# Reshaping an antibody against a RelE/StbE family toxin

The antibody Fv covers a largely helical surface of its target, where charged and hydrophobic side chains lie side by side, and reaches the target's amino terminus. That target is a type II toxin-antitoxin mRNA interferase toxin of the RelE/StbE family, from Nephila pilipes.

Target: MVLALHFATKRVRQSLHDFPVRIQRKFEDSLSLLRIDPFAGKRLTGKLAGYWSMRVTHSCRILYTFDSETLCVHRMAYHKRAYQ

Starting antibody: VH: EVQLQESGPSLVKPSQTLSLTCSVTGDSIIIGYSSWIRKFPGNKLEYMGYILKYGDTSYHPSLKSRISITRDTSKNQHYLQLSSVTTEDTATYYCANLGLEYWGEGTLVTVSA VL: DIVLTQSPATLSVTPGDSVSLSCRASQSRGESLHWYQQKSHESPRLLIKYASTRASGIPSRFSGSGSGTDFTLSINSVETEDFGMYFCQQFSPEQYTFGGGTKLEIK

This is the structural model for those sequences.
Amino acid sequence: MVLALHFATKRVRQSLHDFPVRIQRKFEDSLSLLRIDPFAGKRLTGKLAGYWSMRVTHSCRILYTFDSETLCVHRMAYHKRAYQ
Amino acid sequence: EVQLQESGPSLVKPSQTLSLTCSVTGDSIIIGYSSWIRKFPGNKLEYMGYILKYGDTSYHPSLKSRISITRDTSKNQHYLQLSSVTTEDTATYYCANLGLEYWGEGTLVTVSA
Amino acid sequence: DIVLTQSPATLSVTPGDSVSLSCRASQSRGESLHWYQQKSHESPRLLIKYASTRASGIPSRFSGSGSGTDFTLSINSVETEDFGMYFCQQFSPEQYTFGGGTKLEIK
């Protein structure tokens, strides 16, 4: 089963276009993997408890949550900004 | 509804390249993605690898030097090539979607002199 | 590499019995473990995803539990169509793997 893809805000969805096309494609591929297995990322702790993170490239991350039906993307960003 | 179908020769000689085609119909979000799995005699399953929508692949480490997964999006087809085969490559080969929810019927490939 | 060890290798039962099949991962995988059924001459069928969520169309007699390294597939009141092979499967960052399988057969 493939989880439904949601973005937390319109700005999050639009932020994908802030990246070069090659990086956009890496995000799209990573989202496809997460929609199939959201446990493929890492569960976060501390102030980000309840969130998950997946590395897209050495410098890019997806911050997300999920349930049995939906994957919700909260941020797509370079690593140093992903957790802010 | 997604349907996958494997096709290719059922007999391959040692040292040759095994080549299989997966034909996909149905939901377009799945069309650019393929997983390849094989089942050996004795009921052991091995995940061989996948290809993503934009061409990135991931392969089982033991197959990395011999395997190639490619696609032709204009034909809705994905291809498995396994070079330098031996009798130990005799198996039923399946294509599946990336999440392994939809599987083809499988095709038995025998490697024999 | 992640190794999935299934036990027992063969489980012989009478229809109506309730059974549990074990899968142990060599490293913790959280809840990222899935169960498949394969009957003779059929393709594998997804039963349980993410340790405990039944796939669409799977009867309620199938259930999964566990997290980390120890996972269980339970079949409450086995039916004749349930005989066949059962595999656990996990996703790792670079490699998906299957367990060696458990054969469920009629006693």

All structures and binding effects here are predicted by computer rather than measured. Numbering runs sequentially along each chain. Antibody residues are marked heavy or light, and unmarked residues are the target's. Each step is compared with the running best, initially the starting antibody.

## Step 1: threonine in place of heavy Tyr54, lysine in place of light Glu31, leucine in place of light Gln95

This trio is predicted to bind worse. Heavy Tyr54, in CDR-H2, normally lies against Arg25 and hydrogen-bonds to Glu28, light Glu31 rests on Phe39, and light Gln95 has no regular partner. The variant cannot be placed reliably, so its contacts are unknown.

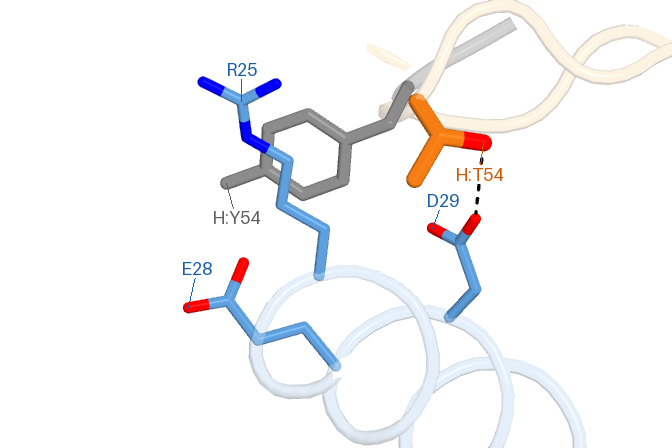
Threonine in place of heavy Tyr54 near Arg25, Glu28 and Asp29, with the old side chain gray, the new orange and the target blue. In every panel, a dashed line is a polar contact in that particular model; the text goes by what most predictions agree on, which may be fewer bonds.

## Step 2: threonine in place of heavy Tyr54, lysine in place of light Phe91

The predicted effect is strongly negative. Light Phe91, in CDR-L3, covers Ile36 and Asp37. Removing both rings may cost too much packing, but the variant's position is again uncertain.

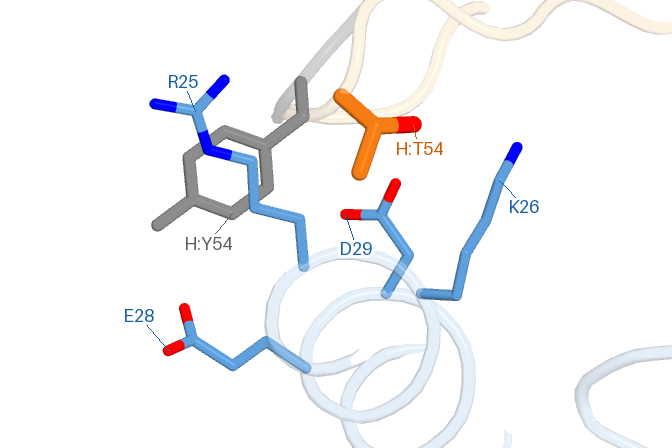
Threonine in place of heavy Tyr54, overlaid on the earlier pose near Arg25, Lys26, Glu28 and Asp29.

## Step 3: glutamine in place of heavy Tyr33, serine in place of heavy Asp56

The pair comes out ahead in the prediction and becomes the running best. Heavy Gln33 preserves the tyrosine's hydrogen bond to Ser32. Heavy Ser56 gives up a salt bridge to Lys26 but removes a negative charge beside Asp29, plausibly relieving repulsion.

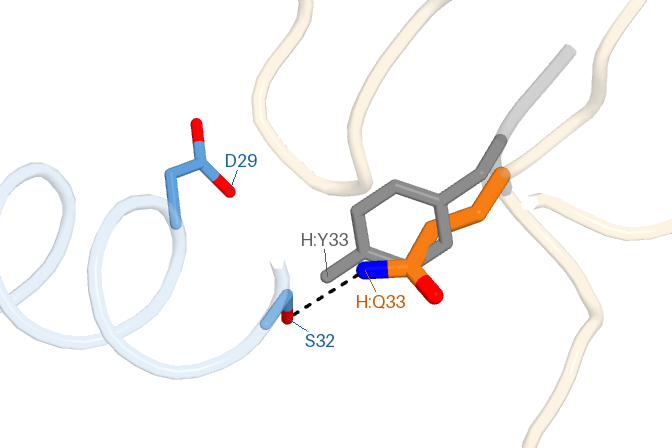
Glutamine in place of heavy Tyr33, with Asp29 and Ser32.

## Step 4: aspartate in place of light Gly30, tyrosine in place of light His34

These CDR-L1 replacements are expected to enhance affinity and are kept. Light Asp30 forms a salt bridge with Arg43, where glycine offered nothing. Light Tyr34 trades the histidine's contact with Met1 for a hydrogen bond to Asp37. Either could help, although heavy Gln33 loses its bond to Ser32.

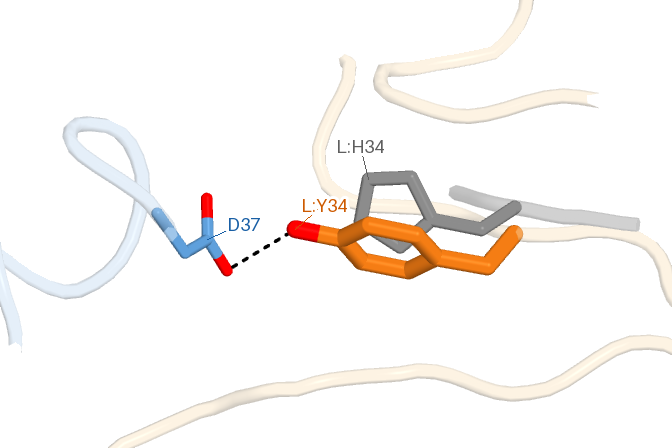
Tyrosine in place of light His34 beside Asp37, with the old antibody overlaid on the new pose.

## Step 5: phenylalanine in place of heavy Gly55, tyrosine in place of heavy Ser56

The variant is predicted to bind much worse. The hydrogen bonds from heavy Ser56 to Asp29 disappear, heavy Phe55 finds no partner, and the antibody shifts. This turn may lack room for the rings.

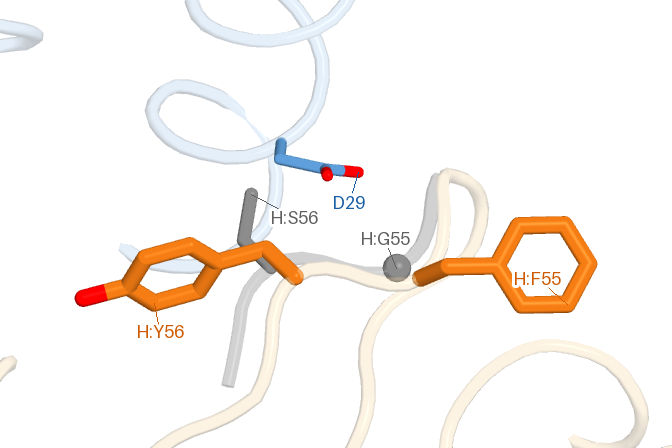
Phenylalanine in place of heavy Gly55 and tyrosine in place of heavy Ser56, near Asp29.

## Step 6: valine in place of heavy Gly99, alanine in place of light Lys49, tryptophan in place of light Pro93

Together these are predicted to be very damaging. Heavy Val99 gains packing against Ile36, light Trp93 reaches Met54 and Arg55, and light Ala49 loses only a glancing contact with Met1. Elsewhere, however, heavy Leu52 leaves Leu33 and light Glu31 loses a salt bridge to Arg43. The added bulk may disturb the existing fit.

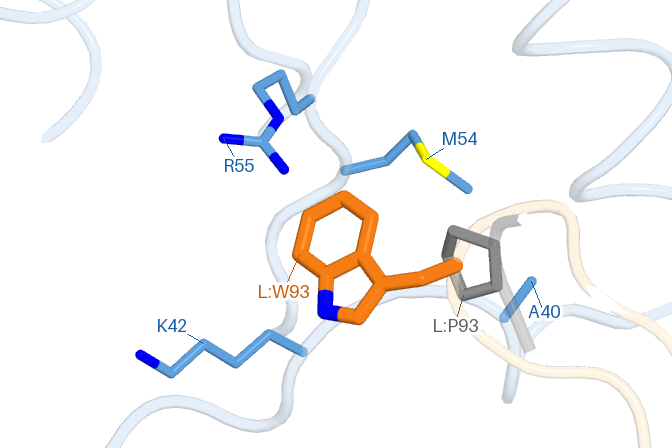
Tryptophan in place of light Pro93, with Ala40, Lys42, Met54 and Arg55.

## Step 7: arginine in place of heavy Lys53, lysine in place of heavy Tyr54, arginine in place of light Phe91

This set falls far behind in the prediction. The original heavy residues bond to Asp29 through their backbones, while light Phe91 covers Leu33, Asp37 and Ala40. No dependable binding arrangement emerges, leaving the cause open.

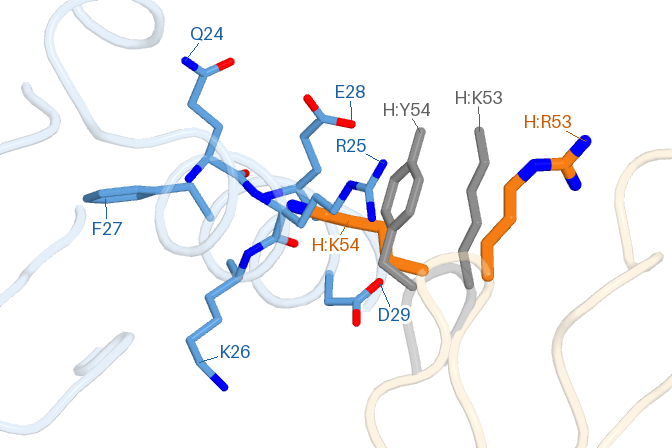
Arginine in place of heavy Lys53 and lysine in place of heavy Tyr54, overlaid on the earlier pose beside Gln24 through Asp29.

## Step 8: tyrosine in place of heavy Gly55, histidine in place of light Tyr34

Affinity is expected to drop sharply. Light His34 returns to Met1, abandoning Asp37. Heavy Tyr55 only brushes Asp29, and its neighbours lose their backbone bonds to that residue as the antibody moves. Either replacement could be responsible.

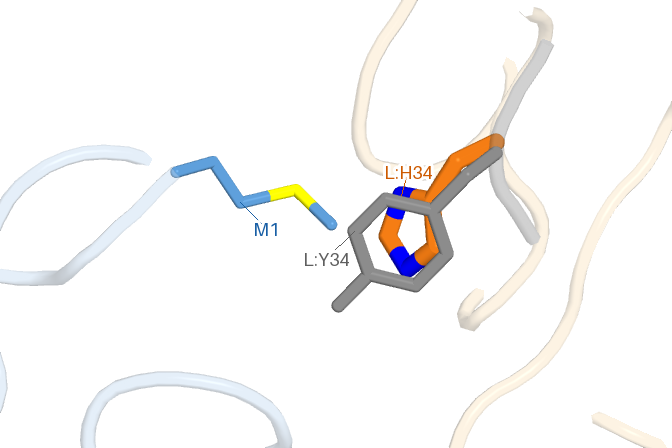
Histidine in place of light Tyr34 near Met1, with the old antibody overlaid on the new pose.

## Step 9: threonine in place of heavy Tyr54, asparagine in place of light Ser32, glycine in place of light Pro93

The predicted effect is heavily negative. The replacements put at risk the grip of heavy Tyr54 on the helix, the bond from light Ser32 to Asp37 and the packing of light Pro93 on Ala40. The model is too uncertain to show which survive.

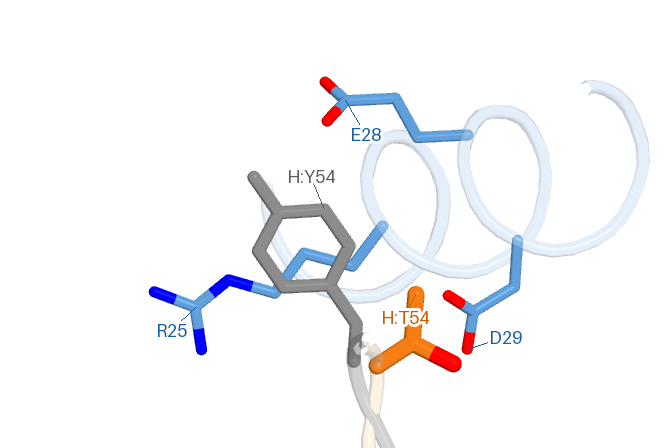
Threonine in place of heavy Tyr54, overlaid on the earlier pose near Arg25, Glu28 and Asp29.

## Step 10: threonine in place of heavy Tyr54, lysine in place of light Glu31, arginine in place of light Lys49

This combination is predicted to be highly advantageous and becomes the running best. Heavy Thr54 gives up Glu28 but hydrogen-bonds to Asp29 and makes a backbone bond with Arg25, which heavy Ser56 now also engages. Light Lys31 stays on Phe39 without the salt bridge to Arg43, and framework light Arg49 settles against Met1.

The first two replacements also appeared in step 1, so their value seems to depend on the accompanying residues.

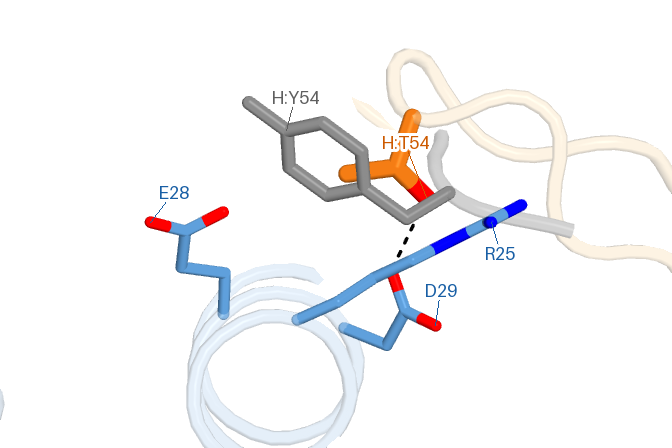
Threonine in place of heavy Tyr54, with Arg25, Glu28 and Asp29.

## Step 11: isoleucine in place of heavy Glu101, lysine in place of light Ser92, glycine in place of light Pro93

Predicted binding is much worse. Heavy Ile101, in CDR-H3, touches Met1 but cannot make the glutamate's hydrogen bond to its backbone. Light Gly93 loses the proline's contact with Met54 and may loosen the loop. Light position 92 makes no steady contact either way.

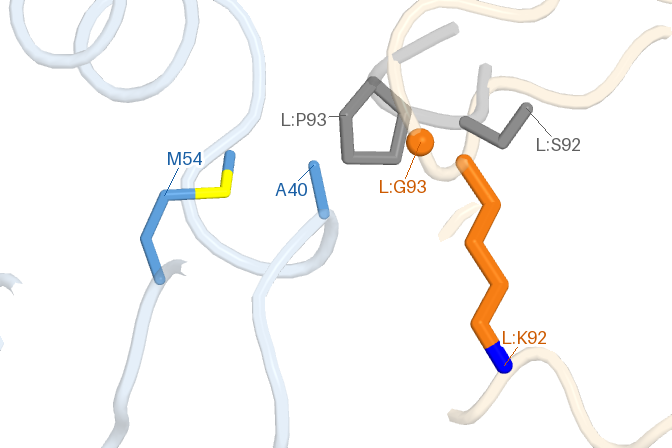
Lysine in place of light Ser92 and glycine in place of light Pro93, with Ala40 and Met54.

## Step 12: methionine in place of light Asp30, leucine in place of light Tyr34

The pair is expected to reduce affinity greatly. Light Met30 merely grazes Arg43 and Trp52, and light Leu34 no longer holds Asp37. Hydrophobic side chains cannot supply the lost salt bridge and hydrogen bond, which probably explains the drop.

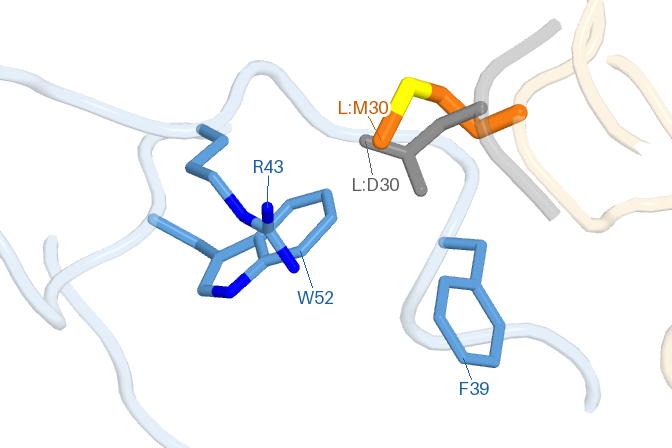
Methionine in place of light Asp30, with Phe39, Arg43 and Trp52.

## Step 13: glycine in place of heavy Glu101, tyrosine in place of light Phe91

This variant comes out behind in the prediction. Light Tyr91 packs much as phenylalanine does, exchanging Ala40 for Ile36. Heavy Gly101 releases Met1, and CDR-H2 loses its hydrogen bonds to Arg25, both plausible costs.

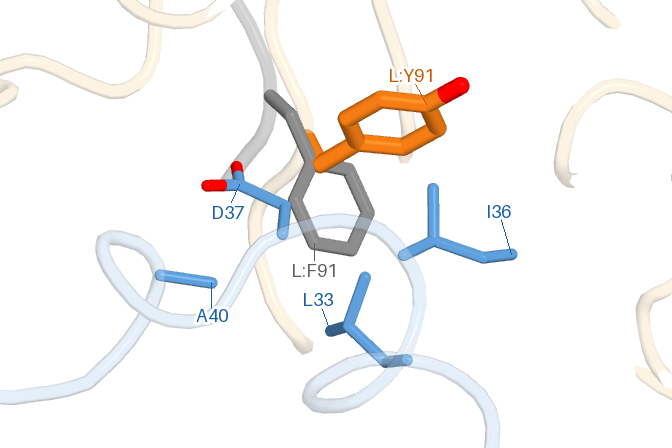
Tyrosine in place of light Phe91, with Leu33, Ile36, Asp37 and Ala40.

## Step 14: aspartate in place of heavy Gly32, lysine in place of light Phe91, lysine in place of light Ser92

The predicted effect is positive, and all three are carried forward. Light Lys91 leaves Leu33 and Ala40 and lies along Ile36 and Asp37, whose charge may suit it, though no salt bridge appears. Heavy Asp32 and light Lys92 have no steady partners. Heavy Gln33 regains Ser32 and heavy Leu98 packs against Ile36, so the benefit may be partly indirect.

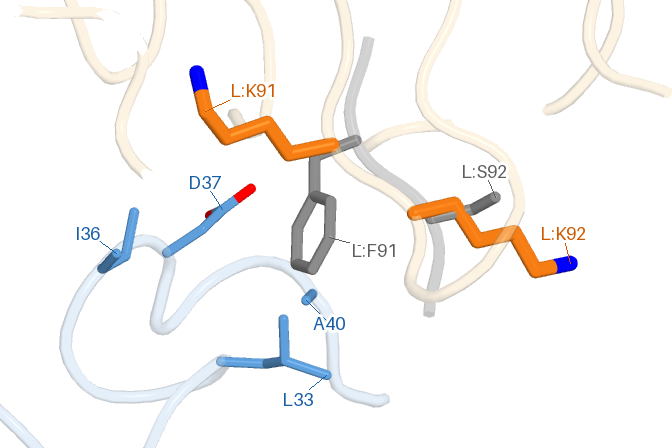
Lysines in place of light Phe91 and Ser92, with Leu33, Ile36, Asp37 and Ala40.

## Step 15: glycine in place of heavy Glu101, histidine in place of light Tyr34, phenylalanine in place of light Tyr96

These are predicted to be severely damaging. Heavy Gly101 loses Met1, light His34 loses Asp37, and light Phe96 loses a faint contact with Leu33. A new salt bridge from light Arg29 to Asp37 apparently cannot compensate.

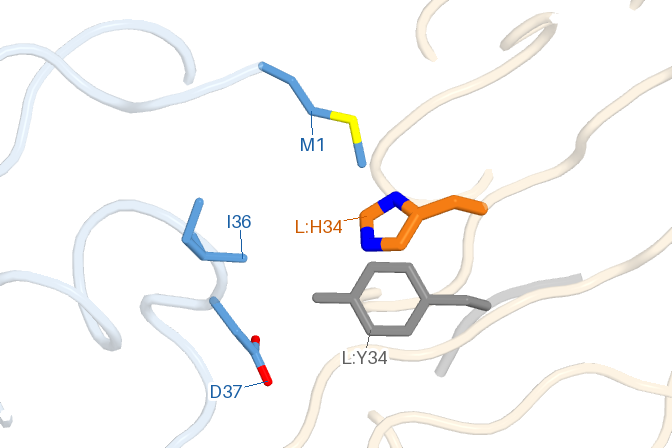
Histidine in place of light Tyr34, with Met1, Ile36 and Asp37.

## Step 16: isoleucine in place of heavy Leu52, histidine in place of light Ser32

The pair lands far behind in the prediction. Heavy Leu52 fits against Asp29 and Leu33, and light Ser32 bonds to Asp37 beside Phe39. Altered branching or a larger ring might crowd these sites, but there is no trustworthy placement to confirm it.

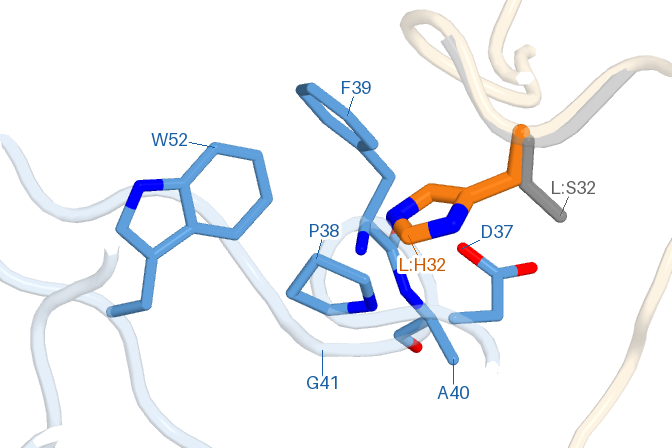
Histidine in place of light Ser32, overlaid on the earlier pose near Asp37 through Gly41 and Trp52.

## Step 17: valine in place of heavy Leu98, leucine in place of light Arg29

This variant is predicted to bind far worse. Heavy Val98 keeps Ile36 and adds Leu33, while light Leu29 loses slight contacts with Phe39 and Ala40. The antibody shifts, pulling heavy Tyr50 and Leu52 off Leu33 and heavy Gln33 off Ser32, which likely outweighs the new contacts.

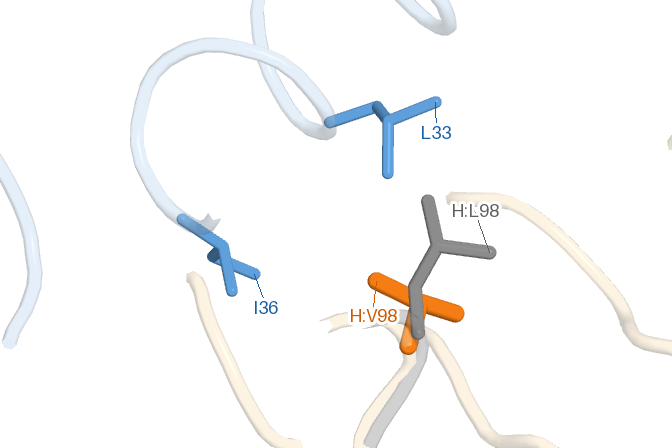
Valine in place of heavy Leu98 beside Leu33 and Ile36, with the old antibody overlaid on the new pose.

## The final design

The overall best, from step 14, combines the replacements of steps 3, 4, 10 and 14. It is predicted to bind far better than the starting antibody, with a confidently modelled interface.

Final antibody: VH: EVQLQESGPSLVKPSQTLSLTCSVTGDSIIIDQSSWIRKFPGNKLEYMGYILKTGSTSYHPSLKSRISITRDTSKNQHYLQLSSVTTEDTATYYCANLGLEYWGEGTLVTVSA VL: DIVLTQSPATLSVTPGDSVSLSCRASQSRDKSLYWYQQKSHESPRLLIRYASTRASGIPSRFSGSGSGTDFTLSINSVETEDFGMYFCQQKKPEQYTFGGGTKLEIK

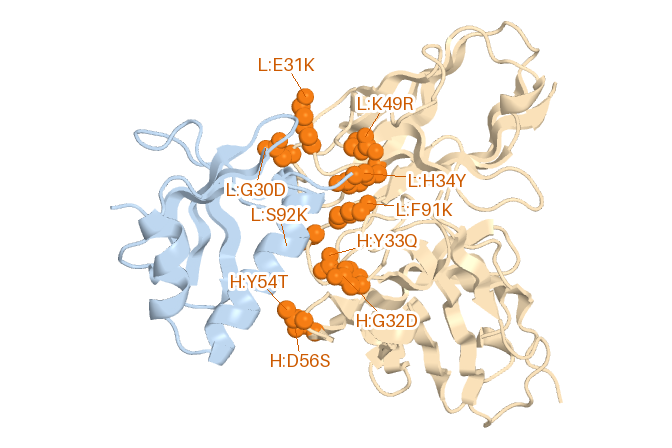
The final complex, with the target pale blue, the antibody pale orange and the replaced side chains as orange spheres.

## What this target wants

Every step combines replacements, so preferences at single positions are inferences. The predictions favor hydroxyl side chains facing the target's aspartates: light Ser32 and Tyr34 at Asp37, and heavy Thr54 and Ser56 at Asp29 and Arg25, with the threonine succeeding only in the final surroundings. They also favor acids at light 30, for Arg43, and heavy 101, for the Met1 backbone.

Between these polar contacts, the favored design packs heavy Tyr50, heavy Leu52 and light Pro93 against Leu33, heavy Leu98 and light Lys91 against Ile36, and light Tyr50 against Pro38 and Phe39.

The predictions argue against an acid at heavy 56, aromatic rings at heavy 55, and replacing light Tyr34, light Pro93 or heavy Glu101. They also discourage gaining contacts at the expense of the packing around Leu33.